The target is phosphoribosyl-ATP pyrophosphatase from Actinomycetota: MTFEELYNLLEQKKLANPDESNSAMYLALGSSAIGKKVLEEAAESWMAAEFESKENTCAEIAQLLYWTALLAVSANISLEELQNEL

The starting binder is an antibody Fv with a heavy and a light chain: VH: QVQLVQSGAEVKKPGASVKVSCRASGYSITDNILSWVRQAPGQGLEWMGWIYAESGKSDYSQKLQGRVTMTTDTSTNTVYMELRTLQSDDTAVYYCARDDSISEVLRGLRGRGVWGQGTTVTVSS VL: DVVMTQSPLSLPVTLGQPASISCRSSQSLDLGFGIRDLNWFQQGPGQSPRRLIYKASRRASGVPDRFSGSGSGTDFTLKISRVEAEDVGVYYCMQTLKMPRTFGGGTKVEIK

The site is mostly helical. In the starting model, heavy Ile33, Trp50 and Tyr52 gather around target Leu29, while heavy Asp31 and Glu54 form salt bridges with target Lys36. Light CDR-L3 lies along the target stretch from Asp19 to Met25, light Phe33 rests on target Met1, and heavy Arg110 pairs with target Glu52. Residues are numbered sequentially along each chain, not by an antibody scheme. All structures and changes in binding described here are computed, not measured. Each variant is built on the incumbent, the best design up to that point.

## Variant 1: light I35L

The light I35L variant's predicted engagement with the target fades. Light Ile35, in CDR-L1, has no stable target contact at this stage, and the leucine variant cannot be placed reliably. The contacts do not explain why moving a side-chain branch costs anything, and the starting design remains the incumbent.

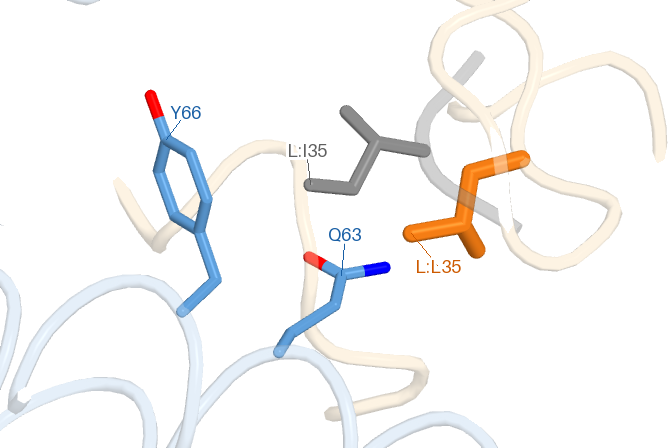
Light I35L is overlaid on the earlier pose near target Gln63 and Tyr66, with the old side chain gray, the new one orange and target residues blue. Here and below, any dashes link polar atoms that lie close in one sampled model; the text goes by what most predictions agree on, which may be fewer bonds.

## Variant 2: heavy R110N

With heavy R110N, modelled affinity stays about where it was. Asparagine cannot keep the salt bridge that this CDR-H3 arginine makes with target Glu52, so the bridge may be dispensable. The variant's pose is too uncertain to confirm that, and arginine stays.

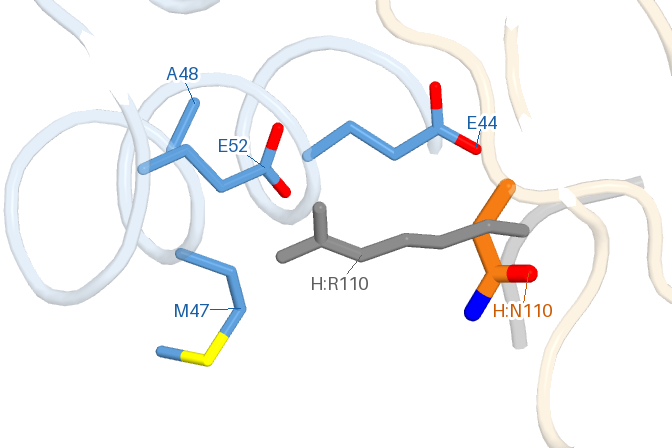
Heavy R110N is overlaid on the earlier pose beside target Glu44, Met47, Ala48 and Glu52.

## Variant 3: light L97Y

The light L97Y variant is predicted to engage the target more strongly than the incumbent does. The CDR-L3 leucine only grazes target Ser21 and Asn22, whereas the tyrosine makes a backbone-to-backbone hydrogen bond with Asn22.

The pose also shifts. Heavy Tyr52 gains a hydrogen bond to target Ser32, and heavy Ile102 and Val105 settle on target Leu39 and Ala43. Heavy Ser101 stops packing against target Tyr26, and light Lys98 loses its salt bridge to target Glu20. Since a backbone bond does not require tyrosine, the benefit may come from this reseating. L97Y is carried forward.

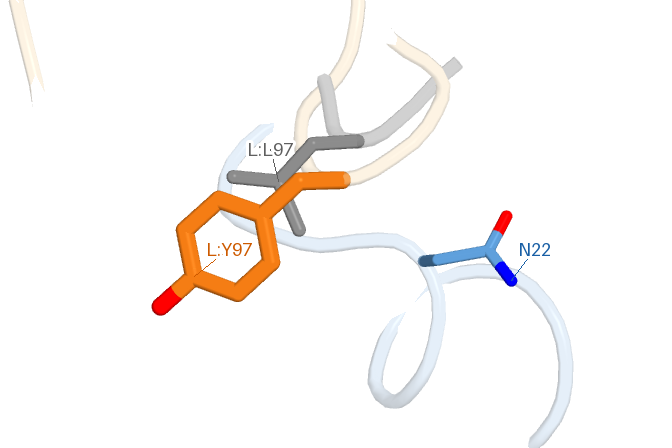
Light L97Y is shown with target Asn22.

## Variant 4: heavy S28T

The heavy S28T variant's engagement is expected to remain steady. Neither serine nor threonine at this CDR-H1 position holds a lasting contact with the target, which fits a neutral result. The edit is not kept.

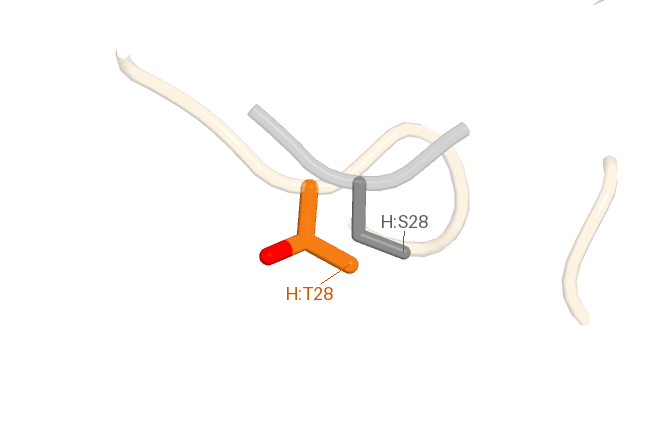
Heavy S28T is shown with no target residue close enough to draw.

## Variant 5: light L31G, I35T, K55D and R101Y

With light L31G, I35T, K55D and R101Y, predicted affinity falls sharply. In the incumbent's shifted pose, light Ile35 lies against target Gln63 and Tyr66, and light Lys55 in CDR-L2 forms salt bridges with target Glu41 and Glu60. Light Leu31 and Arg101 make only glancing contacts.

The variant has no dependable pose. Putting aspartate beside the target's glutamates is a plausible cause, but its effect cannot be separated from the other edits. All are dropped.

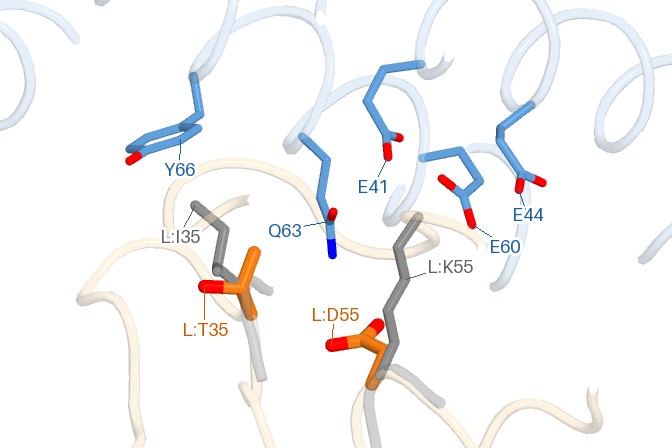
Light K55D and I35T are overlaid on the earlier pose among target Glu41, Glu44, Glu60, Gln63 and Tyr66.

## Variant 6: heavy D31Y and I33F, light I35R and M99K

The variant combining heavy D31Y and I33F with light I35R and M99K is modelled as engaging far less strongly than the incumbent. Heavy Asp31 merely brushes target Lys36, but the other positions supply nonpolar packing: heavy Ile33 on target Tyr26 and Leu29, light Ile35 on target Gln63 and Tyr66, and light Met99 on target Asp19 and Met25. Added bulk or charge may disrupt these patches, though the new pose is too uncertain to tell. The incumbent stands.

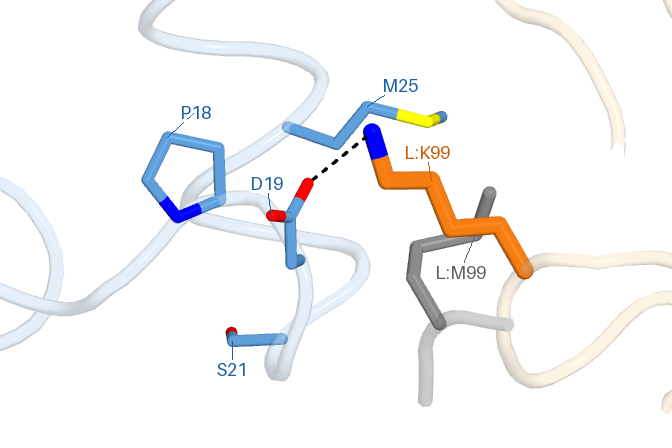
Light M99K is shown with target Pro18, Asp19, Ser21 and Met25.

## Variant 7: heavy K57R

The heavy K57R variant's computed engagement holds roughly steady. This CDR-H2 lysine leans on target Leu29 and donates a hydrogen bond to the backbone of target Ala28. Arginine keeps only the packing, suggesting that the bond adds little. Lysine is retained.

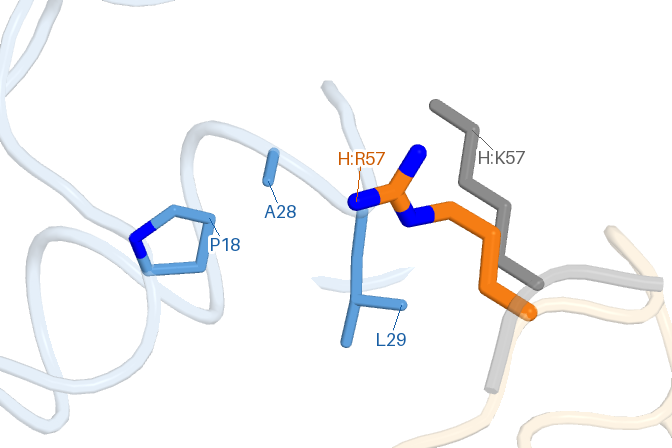
Heavy K57R is shown with target Pro18, Ala28 and Leu29.

## Variant 8: heavy I102L

With heavy I102L, predicted affinity rises. Both side chains sit against target Leu39 from CDR-H3, and the new contacts appear on the other chain: light Leu31 reaches target Leu9, and light Phe33 reaches target Thr2 and Phe3. Leucine's different branching may let the Fv settle closer to the target's hydrophobic N-terminal region. The edit joins the incumbent.

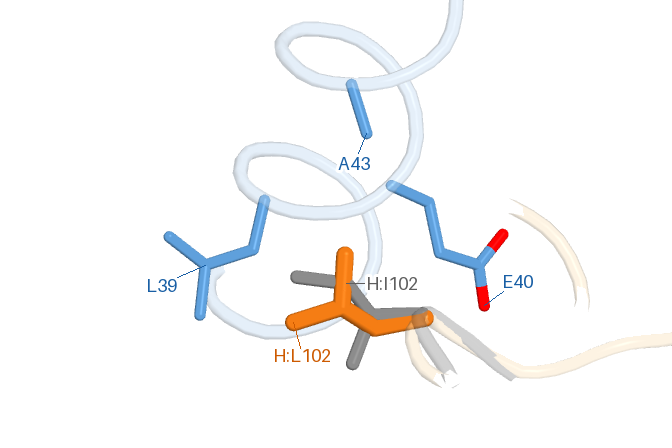
Heavy I102L is shown with target Leu39, Glu40 and Ala43.

## Variant 9: light D37L

The light D37L variant is predicted to bind less strongly than the incumbent. In CDR-L1, leucine packs against target Asn22, which aspartate hardly reaches, and heavy Leu106 picks up target Ala43. However, light Leu31 leaves target Leu9, and light Phe33 and Gly34 lose their backbone hydrogen bonds to target Gln63. The local gain seems to be outweighed by disturbance along this version of the loop, and aspartate stays.

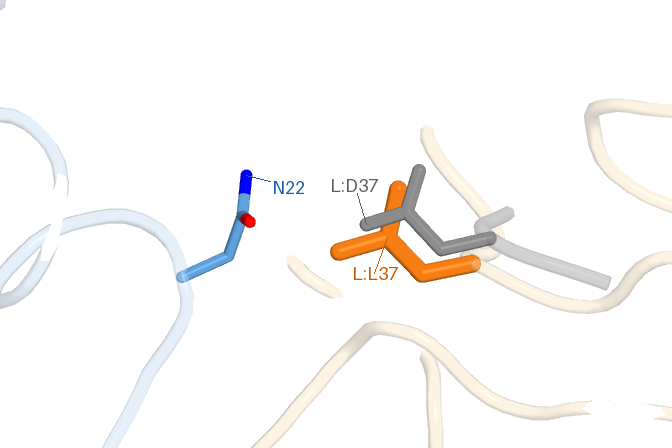
Light D37L is shown with target Asn22.

## Variant 10: light L31E, I35M, Y54I and K98S

With light L31E, I35M, Y54I and K98S together, predicted engagement intensifies. Light Leu31 packed against target Leu9 and Tyr66. Glutamate keeps Tyr66, lies against target Asn22, and hydrogen bonds to the backbone of target Asn22 and Ser23 and to the Ser23 side chain. A carboxylate suits such a cluster of amide and hydroxyl donors. The longer, flexible light Met35 keeps target Gln63 and Tyr66 and adds Trp67.

Light position 54 gives up a marginal contact with target Glu44, and light Ser98 only skims target Glu20, where lysine packed. Elsewhere, light Tyr97 gains target Lys13 and Ser21, and heavy Leu106 gains target Ala43. Lost are heavy Arg110's bridge to target Glu44, light Phe33's backbone bond to target Gln63 and light Met99's packing on target Met25. This variant does not isolate any one edit, and all four are carried forward.

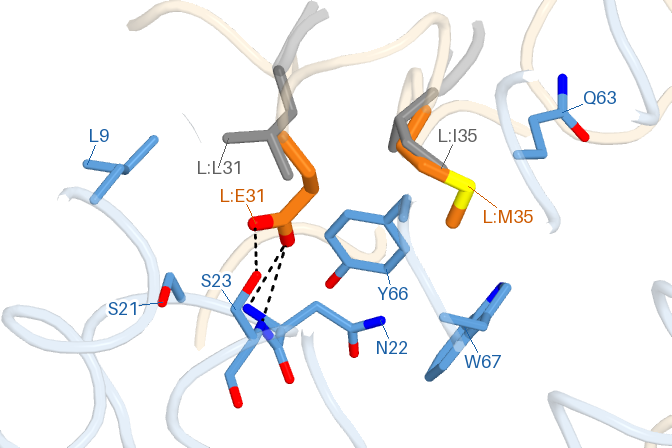
Light L31E and I35M are shown with target Leu9, Ser21, Asn22, Ser23, Gln63, Tyr66 and Trp67.

## Variant 11: light E31K

With light E31K, modelled affinity drops steeply. Lysine still touches target Tyr66 but makes none of glutamate's bonds to target Asn22 and Ser23. Light Met35 also loses target Trp67, and light Tyr97 loses target Lys13 and Ser21, although light Met99 regains target Met25. Lysine's side chain cannot accept hydrogen bonds, so the result suggests that the carboxylate anchors this region. Glutamate is kept.

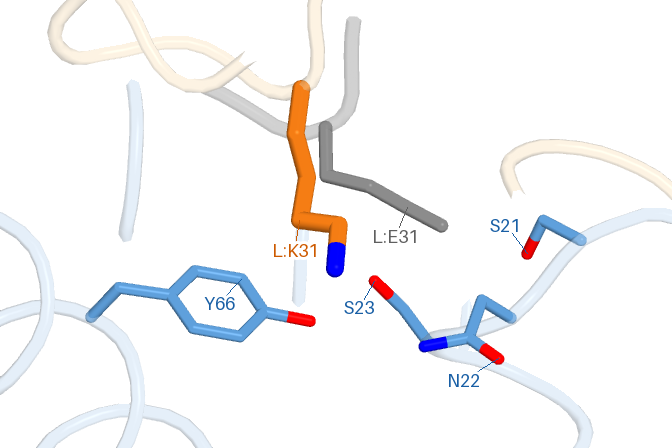
Light E31K is shown with target Ser21, Asn22, Ser23 and Tyr66.

## Variant 12: light D30V

The light D30V variant is expected to engage much less strongly than the incumbent. Neither residue has a persistent target contact, yet neighbouring light Glu31 loses its packing on target Asn22 and its bonds to the target backbone. Recovered contacts with target Glu44 and Met25 do not compensate. Light Asp30 may shape CDR-L1 so that the glutamate can reach its partners, and it stays.

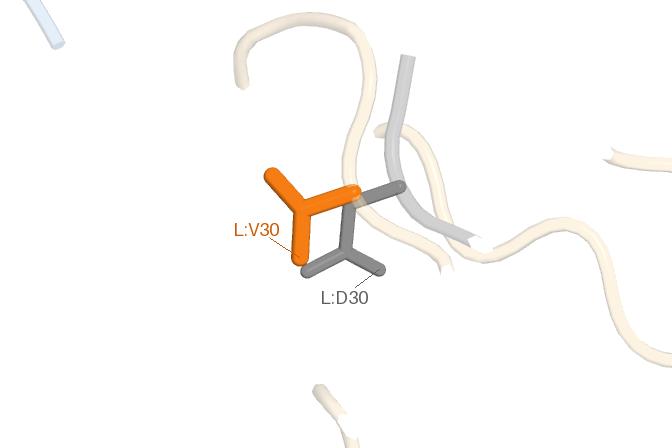
Light D30V is shown with no target residue near enough to draw.

## Variant 13: light D37L

On the present incumbent, the light D37L variant's predicted engagement remains about the same. Leucine again turns a faint contact with target Asn22 into packing, while light Glu31 stops packing against target Asn22 and Tyr66, and light Lys55 loses its bridge to target Glu60. The trade appears even here, unlike in variant 9, so its cost probably depends on the surrounding residues. The edit is not adopted.

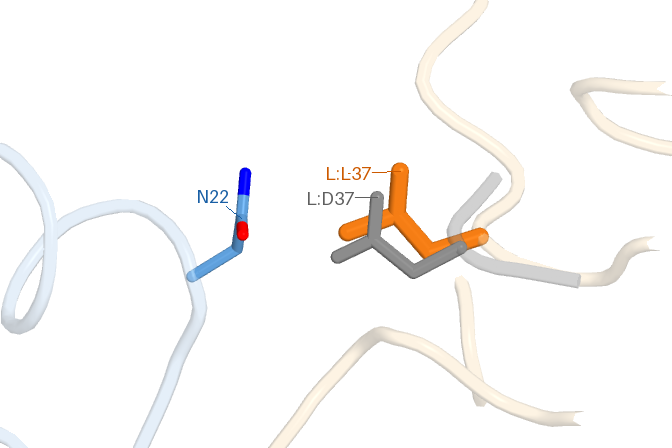
Light D37L is shown beside target Asn22.

## Variant 14: light Y97A

With light Y97A, computed affinity falls. Alanine preserves the backbone bond with target Asn22 but loses the hydrogen bond to target Lys13 and the packing on target Ser21. Light Glu31 also releases the backbone of target Ser23, while heavy Arg110 regains target Glu44. Tyrosine's ring and hydroxyl therefore seem to contribute in their own right, and it is retained.

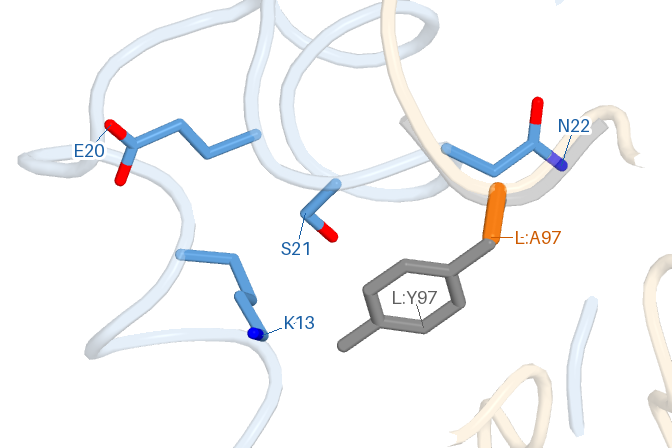
Light Y97A is shown with target Lys13, Glu20, Ser21 and Asn22.

## Variant 15: heavy I33L, L102I and V105F, light D37S

The variant carrying heavy I33L, L102I and V105F with light D37S is predicted to bind far more weakly than the incumbent. Heavy position 33 loosens from target Leu29, and heavy position 102 loses target Leu39 while keeping Glu40. Heavy Phe105 adds target Met47 to valine's contacts with Ala43 and Glu44, but heavy Leu106 comes off Ala43. Light Ser37, like aspartate, scarcely meets target Asn22.

A poorer fit along the target's helical surface is a reasonable reading. Reversing the favorable I102L may contribute, but no single edit can be blamed, and none is kept.

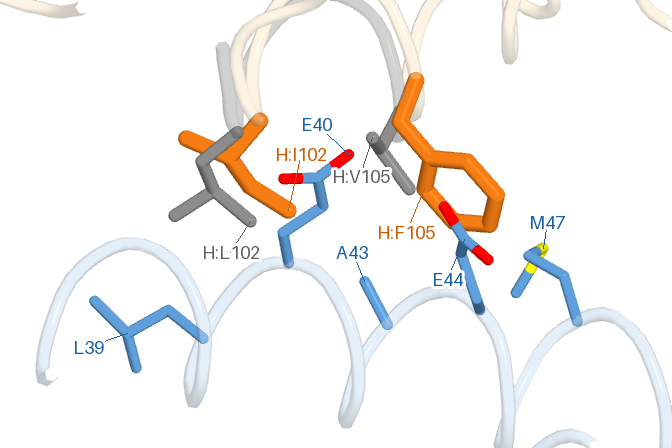
Heavy V105F and L102I are shown with target Leu39, Glu40, Ala43, Glu44 and Met47.

## Variant 16: heavy G56D

The heavy G56D variant's modelled engagement is essentially unchanged. This CDR-H2 position has no consistent target contact with either residue. Light Met99 regains target Met25 and light Glu31 loses its bond to the backbone of target Ser23, with no evident net effect. Glycine stays.

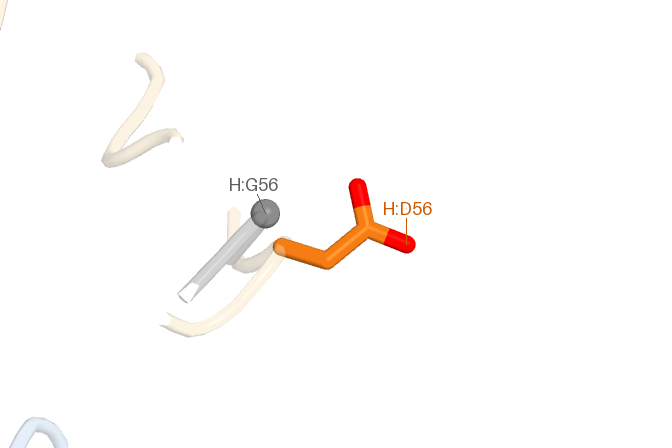
Heavy G56D is shown with no target residue within drawing range.

## Variant 17: heavy Y52F, D59K and V105N, light F33D

With heavy Y52F, D59K and V105N plus light F33D, predicted affinity falls a long way. Light Phe33 nestles among target Met1, Thr2, Phe3, Leu6, Ala62 and Leu65, of which aspartate keeps only Met1. Heavy Phe52 lacks the hydroxyl that bonded to target Ser32 and Lys36, and heavy Asn105 only grazes the helix that valine packed against. Heavy Leu102 and light Glu31 lose contacts too.

Heavy Lys59 replaces a like-charge approach to target Asp19 with a salt bridge, and some polar contacts form elsewhere. Lost hydrophobic packing plausibly outweighs these gains, though the edits cannot be judged separately. The incumbent stands.

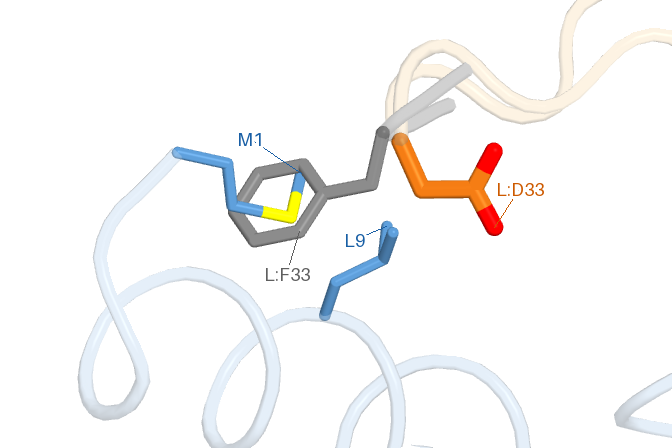
Light F33D is shown near target Met1 and Leu9, with the old binder laid onto the new pose.

## The resulting design

The best design overall is variant 10, which carries heavy I102L and light L31E, I35M, Y54I, L97Y and K98S. Its predicted binding is far better than that of the starting design, and its interface is modelled with moderate confidence.

Its sequence is: VH: QVQLVQSGAEVKKPGASVKVSCRASGYSITDNILSWVRQAPGQGLEWMGWIYAESGKSDYSQKLQGRVTMTTDTSTNTVYMELRTLQSDDTAVYYCARDDSLSEVLRGLRGRGVWGQGTTVTVSS VL: DVVMTQSPLSLPVTLGQPASISCRSSQSLDEGFGMRDLNWFQQGPGQSPRRLIIKASRRASGVPDRFSGSGSGTDFTLKISRVEAEDVGVYYCMQTYSMPRTFGGGTKVEIK

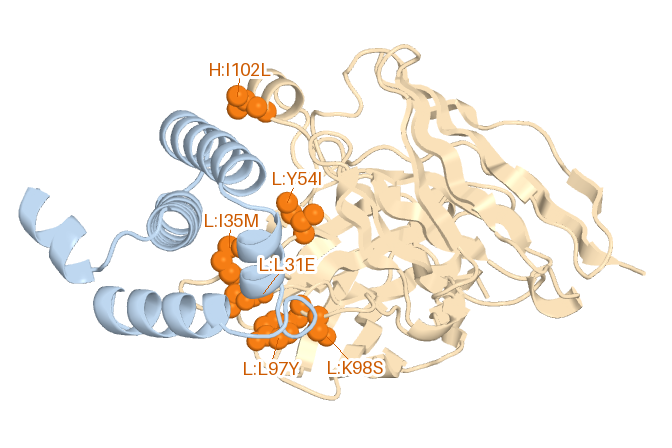
The whole final complex is shown with the target pale blue, the binder pale orange and side chains that differ from the start as orange spheres.

## What the target wants

The predictions favor a hydrogen-bond acceptor, here glutamate, at light 31 facing target Asn22 and Ser23, with aspartate kept beside it at light 30. They also favor tyrosine at light 97, reaching target Lys13 and Ser21, and leucine over isoleucine at heavy 102 against target Leu39. Single edits support each of these preferences.

Other preferences rest on modelled contacts and combined edits, so they are less certain. An aromatic ring at light 33 fills the hydrophobic patch around target Phe3, Leu6 and Leu65, and methionine at light 35 spans target Gln63, Tyr66 and Trp67. Heavy Ile33, Trp50 and Tyr52 cover target Leu29, with heavy Tyr52 and Glu54 bonding to target Ser32 and Lys36. Aliphatic side chains at heavy 105 and 106 meet target Ala43, while positive charges at light 55 and 58 complement target Glu41, Glu44, Glu52 and Glu60.

The predictions argue against lysine at light 31, valine at light 30 and trimming light 97 to alanine. More tentatively, they disfavor acids at light 33 or 55 and added charge or bulk at the nonpolar contacts. In CDR-L1 especially, they favor preserving the arrangement of the whole loop, including residues with no steady target contact, over adding an isolated contact.